Substitutions in a minibinder against a Paenibacillus HTH LytTR-type domain-containing protein

The target is an HTH LytTR-type domain-containing protein from Paenibacillus.

Target sequence: MKEISVTRKINGEGLGPLEINHILFLEYDRAINRILVHTKTEIFYTVGTLVYWVEMLNNNGYNFARADRNGVINLSKVEVMDQRFYRGYFEAGMNGKFCPFAKEKFNLLVKELNCVVLT

Starting binder sequence: NNFSEEQIEFMKAFQSDPELKRLKKEHEEALDAGDAKRAKEVNKEIIKLKKAIRERVQAELAAAAQ

In silico complex, binder last:
């Protein structure tokens, strides 16, 4: 059970732990200068750089990758890669959240994953 | 959603394969224990198993088409 510290609100209210295994993807939002931490149903907030978060998570055995300039995806949670729109979905039915990819990143990472690819 | 017959069979196989379920559980256990080396090793096994499952499904579909 490995956790990070997050908040429920942008201003820091609701400080508490979040299990890393619940993270689907991270998103940097420049307008508020926060990293949005996406789980299946919620968004939490933290700080730092996506470069550091990828390095730290992967040095601890997780498998995260940059999906675009502002996004980092948990590759271990991806169920479907949608080549039509360059998106990674976390449920086989493609219901719920997705993480967008830059085209080049999608093409590189889809070759490394042996998941279902929708074309 | 416009999945091909092959893609549908991959999805069914990935959802039902008991060894893949076991490896995903082992991966979570290694992460929870802080065993980053083991977690990376199990993740490689998962990727390898997914490849093997895809090859099996492809062979079954090719045989059924004959």
């Amino acid at each position: 059970m490995k956790e990070i510290s997050v908040t429920r609100k942008i201003n820091g209210e609701g400080l508490g732990p979040l299990e890393i295994n619940h993270i689907l993807f991270l998103e940097y939002d420049r307008a508020i200068n926060r990293i949005l931490v996406h789980t299946k149903t919620e968004i939490f907030y933290t700080v730092g750089t996506l470069v550091y978060w990828v390095e730290m998570l992967n040095n601890n055995g997780y498998n995260f990758a940059r999906a675009d300039r502002n996004g980092v995806i948990n590759l271990s949670k991806v169920e479907v890669m949608d080549q039509r729109f360059y998106r990674g979905y976390f449920e086989a039915g493609m219901n719920g959240k997705f993480c967008p990819f830059a085209k080049e990143k999608f093409n590189l990472l889809v070759k490394e994953l042996n998941c279902v690819v929708l074309t | 959603n416009n999945f091909s017959e092959e893609q549908i069979e991959f999805m069914k196989a990935f959802q039902s394969d008991p060894e893949l379920k076991r490896l995903k559980k082992e991966h979570e256990e290694a992460l929870d224990a802080g065993d980053a080396k083991r977690a990376k090793e199990v993740n490689k096994e998962i990727i390898k198993l997914k490849k093997a499952i895809r090859e099996r499904v492809q062979a079954e579909l090719a045989a059924a088409a004959q």

All structures and binding effects here come from computation, not measurement.

Step 1. In the A36G variant, the binder's predicted hold on the target is weaker. A36, in the binder's third helix, rests against target N60, while the glycine variant yields no reliable model of the complex. Losing the methyl group may both remove that contact and loosen the helix. The starting design remains the baseline.

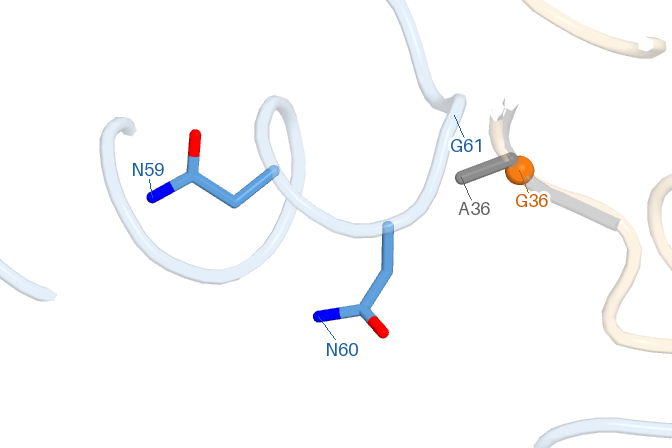
A36G near target N59, N60 and G61, with the old side chain gray, the new one orange and target residues blue. These views use one predicted model apiece and draw its polar contacts as dashes; the text counts only contacts that most of the models share.

Step 2. The binder with Q7R is predicted to underperform the baseline. Q7, in the first helix, lies against target V116 and hydrogen-bonds to the backbone of target V117. With arginine, the binder's placement becomes uncertain. A longer, positively charged side chain may fit this spot poorly, and Q7 stays.

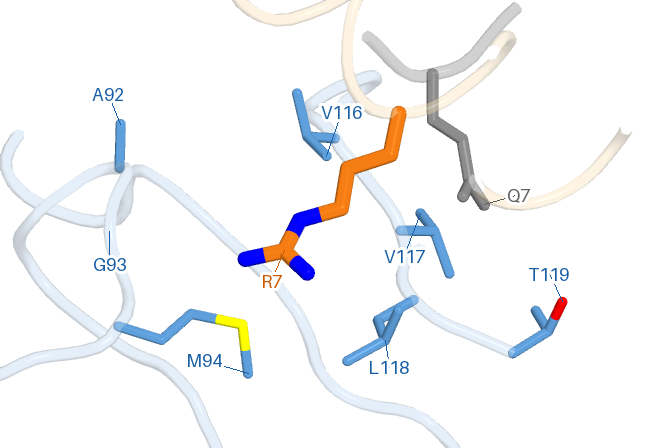
Q7R near target V116, V117 and L118.

Step 3. Grafting L31F onto the baseline loosens its modelled grip on the target. L31, in the second helix, nestles against target G61 and Y62. No dependable arrangement emerges with phenylalanine, whose rigid ring may be too bulky here, so leucine is retained.

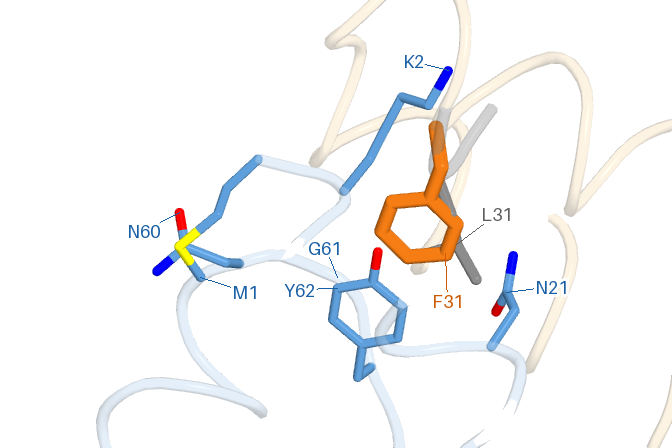
L31F near target N60, G61 and Y62.

Step 4. When A39H is applied, contact with the target should weaken. A39, in the third helix, sits against target G61, and the histidine variant cannot be placed with confidence. Glycine lets a partner come close to its backbone, probably leaving too little room for a ring. The substitution is dropped.

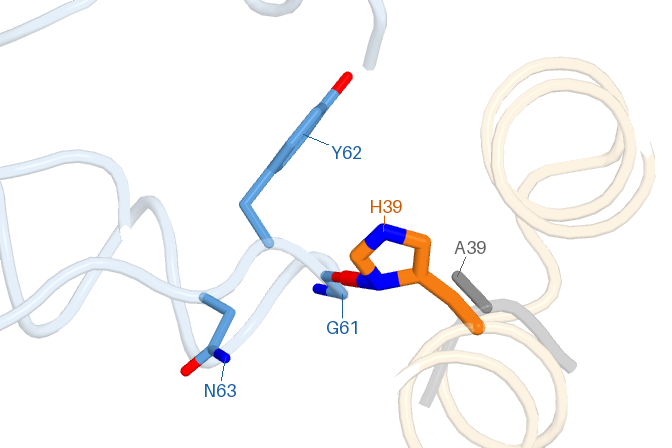
A39H near target G61, Y62 and N63.

Step 5. In the A39M variant, the computed hold on the target is weaker. Alanine's contact with target G61 again gives way to an uncertain complex. Since flexible, nonpolar methionine fares poorly just as histidine does, size is the likely obstacle. A39 stays.

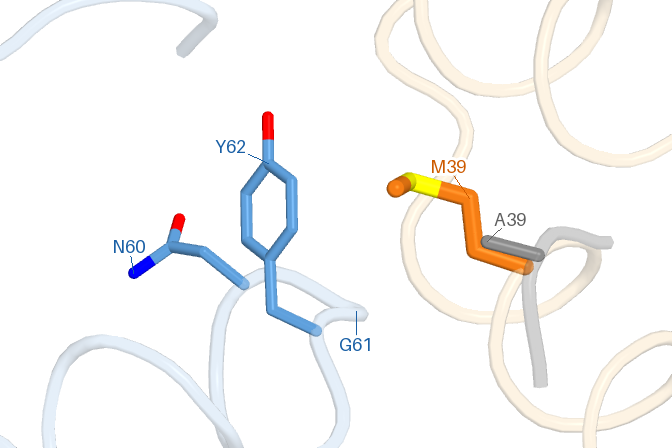
A39M near target N60, G61 and Y62.

Step 6. The binder with K40T roughly matches the baseline in predicted binding. K40, in the third helix, hydrogen-bonds to the backbone of target N58 and leans on target G61, while the shorter threonine only grazes them. Binder D32 also loses its backbone hydrogen bond and packing with target M1. These contacts appear dispensable, but with no gain K40 is kept.

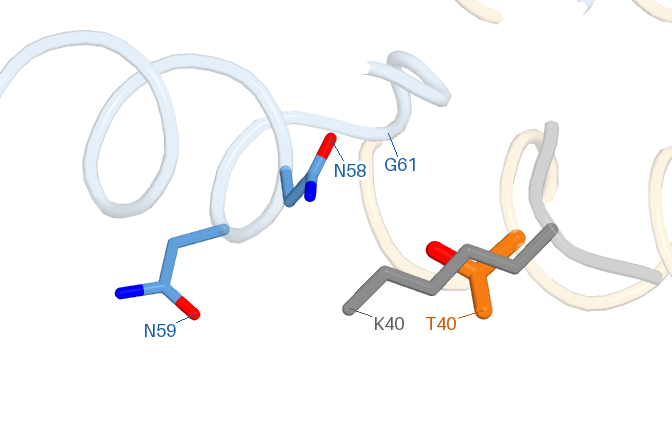
K40T near target N58, N59 and G61.

Step 7. Grafting N2L onto the baseline leaves its predicted grip essentially unchanged. N2, in the binder's N-terminal loop, just brushes target L118, and leucine brushes target R84 and L118. It probably buries too little surface to matter and is not adopted.

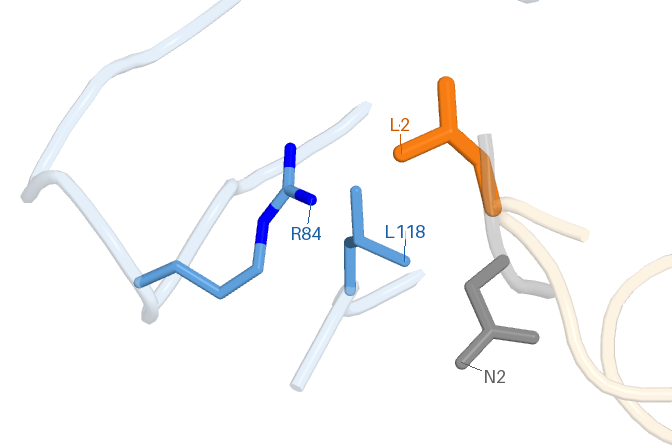
N2L near target R84 and L118.

Step 8. When A36L is applied, binding is expected to weaken. Alanine fits against target N60, whereas leucine leaves the complex without a trustworthy model. With glycine also unfavorable, the position seems to need a side chain, but a small one. A36 stays.

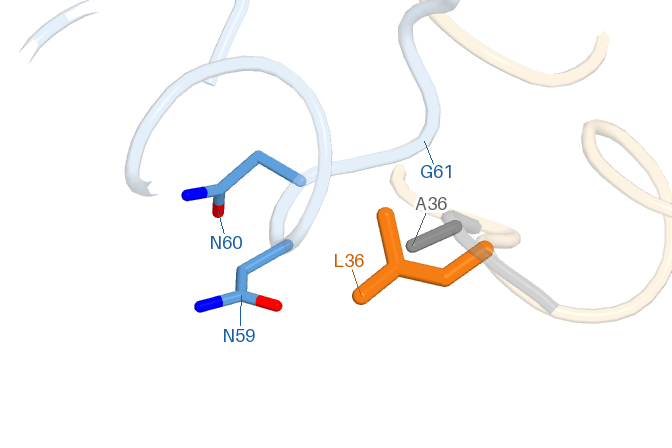
A36L near target N59, N60 and G61.

Step 9. In the H27K variant, the modelled hold on the target is about the same. Both histidine and lysine at this second-helix position only skim target G61 and S76, which may explain the indifference. Binder F14 loses its contact with target V116 at no evident cost. The baseline stands.

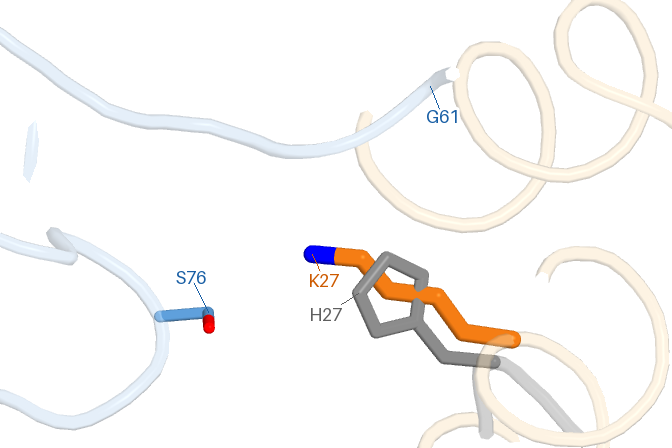
H27K near target G61 and S76.

Step 10. The binder with I47L is predicted to perform on a par with the baseline. Residue 47, in the third helix, hydrogen-bonds to target N114 through its own backbone with either side chain. Leucine adds contact with target L113, and binder N1 settles against target M94, but these additions bring no clear benefit. I47 remains.

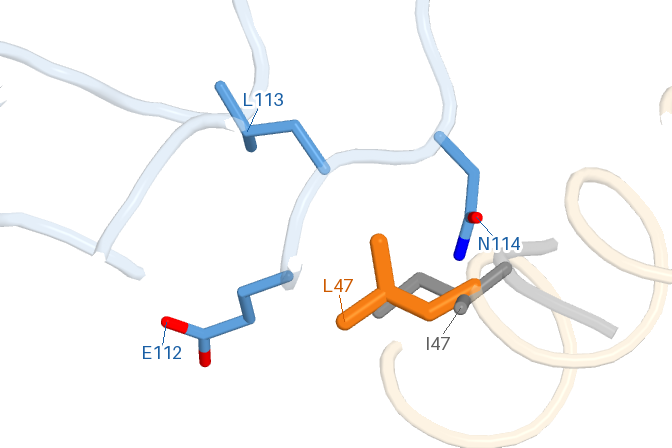
I47L near target E112, L113 and N114.

Step 11. Grafting Q58E onto the baseline leaves its computed grip much as it was. Neither glutamine nor glutamate at this third-helix position makes lasting contact with the target, so the new charge has no apparent partner there. The backbone hydrogen bond from binder I47 to target N114 disappears without an evident penalty. Q58 is kept.

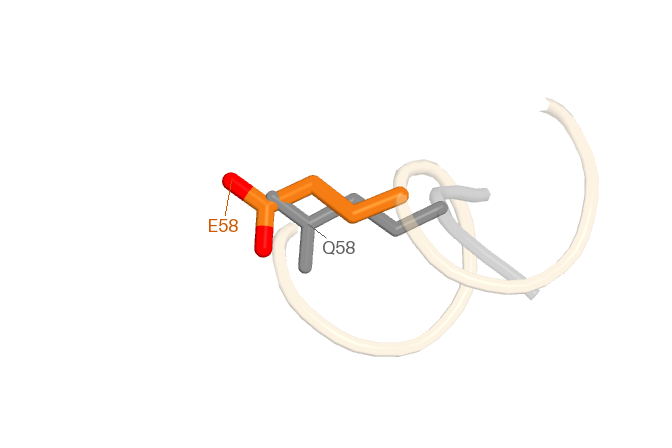
Q58E, with no target residue close enough to be drawn.

Step 12. When F10L is applied, binding is predicted to strengthen greatly. F10, in the first helix, makes only glancing contact with target V116, whereas leucine packs against it. The smaller, branched side chain probably fits the valine better than a flat ring, joining binder M11 and F14 in a hydrophobic cluster. F10L enters the baseline.

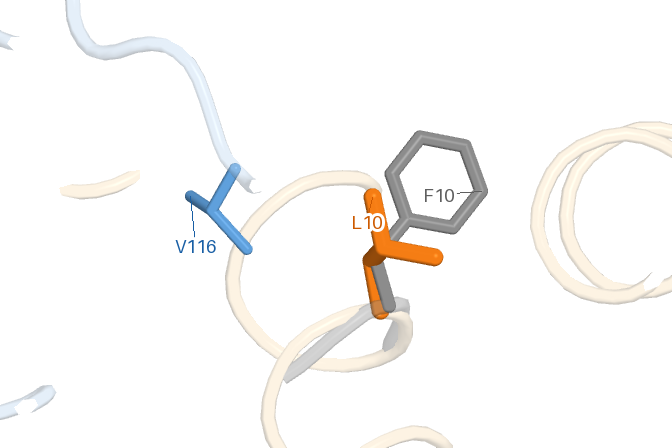
F10L beside target V116.

Step 13. In the K50R variant, the predicted hold on the target is stronger. K50, in the third helix, lies along target N114. Arginine keeps that contact and adds a hydrogen bond to the backbone of target L113. With the charge unchanged, the gain plausibly comes from the reach and hydrogen-bond donors of the guanidinium group. K50R is carried forward.

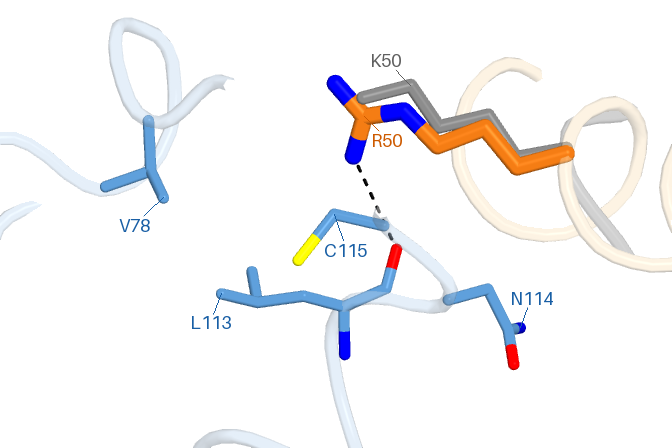
K50R near target L113, N114 and C115.

Step 14. The binder with E45K roughly equals the baseline in modelled binding. This third-helix position has no persistent target contact with either charge. Elsewhere, binder F3 gains contact with target V80 and V116, and binder Q7 shifts its packing from target L118 to V117. Binder K40 and I47 lose their hydrogen bonds to target N58 and N114, respectively. The changes may offset one another, and E45 stays.

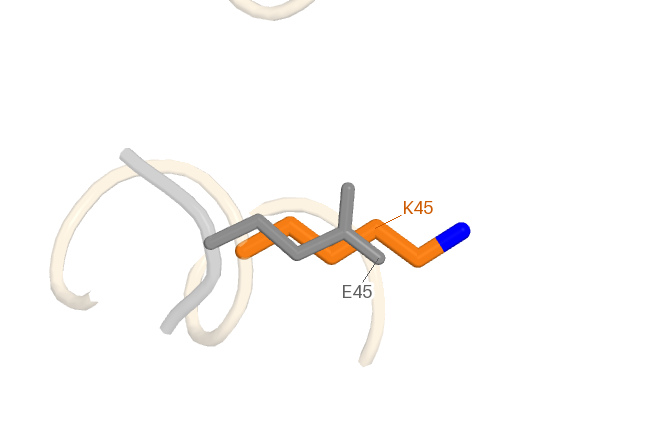
E45K, with no target residue near enough to be shown.

Step 15. Grafting N43I onto the baseline improves its predicted grip. N43, in the third helix, scarcely reaches target N63, while isoleucine sits firmly against it. Binder H27 gains a hydrogen bond to the backbone of target G61, and binder K40 trades its bond to target N58 for contact with N59. Closer packing likely helps, even against a polar residue. N43I joins the baseline.

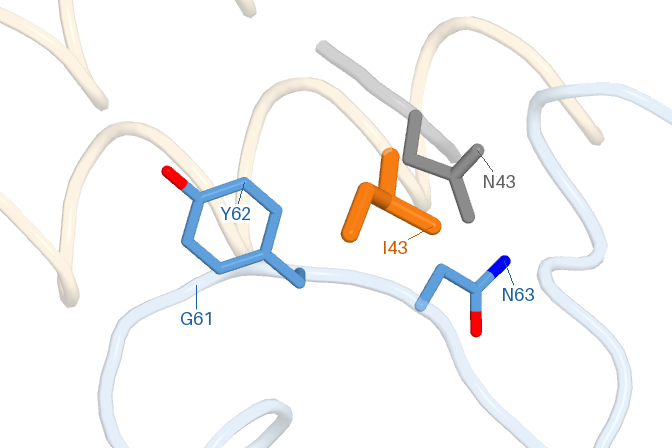
N43I near target G61, Y62 and N63.

Step 16. When A36G is applied to this updated baseline, contact with the target should weaken. Alanine rests against target N60, but glycine only skirts N60 and G61. Binder K40 regains its hydrogen bond to the backbone of target N58, apparently without making up for the missing methyl group. As in steps 1 and 8, alanine is retained.

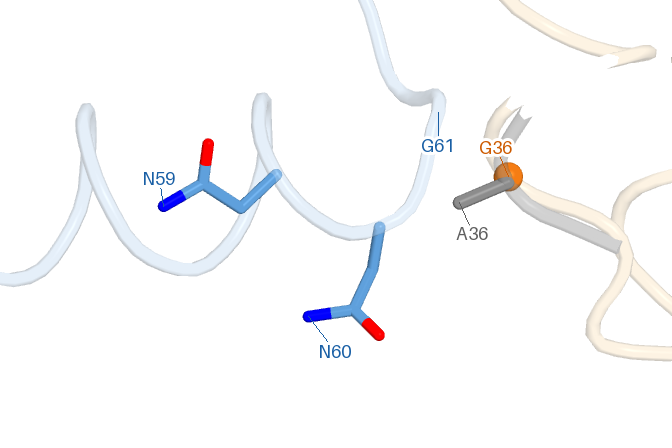
A36G on the updated baseline, near target N59, N60 and G61.

Step 17. In the Q7E variant, the computed hold on the target is stronger. In the baseline, Q7 hydrogen-bonds to the backbone of target V117 and touches target L118. Glutamate keeps the bond and packs against V116 and V117 instead, while binder N1 gains contact with target L118 and binder F3 with target V116. Glutamate is close to glutamine in size and, unlike the arginine of step 2, a good hydrogen-bond acceptor, which may suit this stretch of backbone. Q7E is kept.

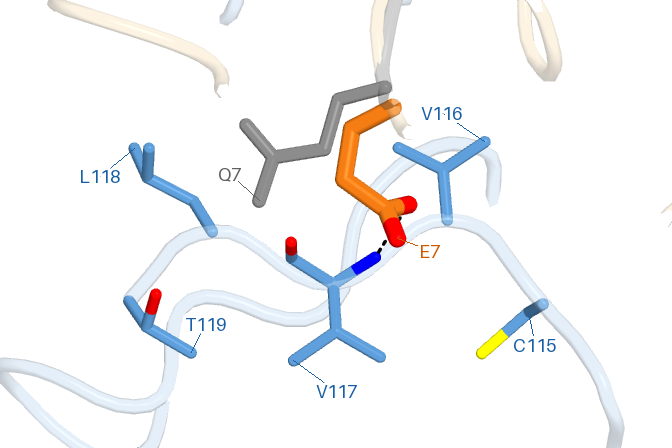
Q7E near target V116, V117 and L118.

The best design overall carries Q7E, F10L, N43I and K50R. It is predicted to bind far better than the starting design, and its interface is modelled with confidence.

Final binder sequence: NNFSEEEIELMKAFQSDPELKRLKKEHEEALDAGDAKRAKEVIKEIIKLRKAIRERVQAELAAAAQ

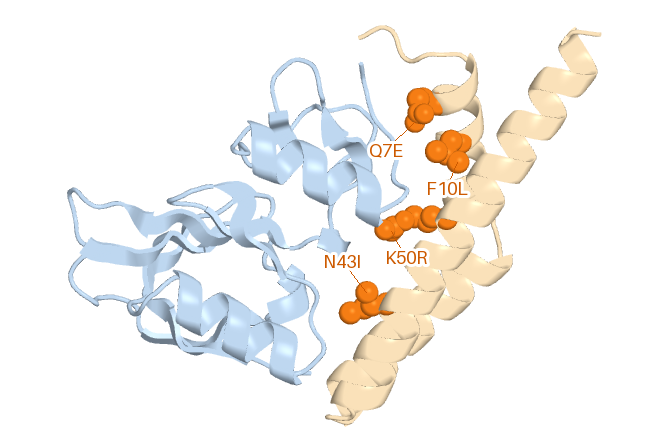
The whole final complex, with the target pale blue, the binder pale orange and the side chains that differ from the start as orange spheres.

The predictions favor a binder that covers two patches of this target. The first is the C-terminal stretch from L113 to L118. Binder F3, L10, M11 and F14 surround target V116 with nonpolar side chains, and leucine in place of phenylalanine at position 10 brings the largest predicted gain. The target's backbone here offers hydrogen bonds, favoring glutamate at binder position 7 for V117 and arginine at position 50 for L113 and N114. Binder R54 also bonds to the backbone of target C115, though, like F3, M11 and F14, it is never varied.

The second patch runs from target N59 to N63, where fit appears tight. The predictions favor alanine at binder positions 36 and 39, leucine at 31 against target G61 and Y62, and isoleucine at 43 against target N63. They disfavor glycine or leucine at 36, larger side chains at 39, phenylalanine at 31 and, in the first patch, arginine at 7. The substitutions tried at binder positions 2, 27, 40, 45, 47 and 58 make little predicted difference.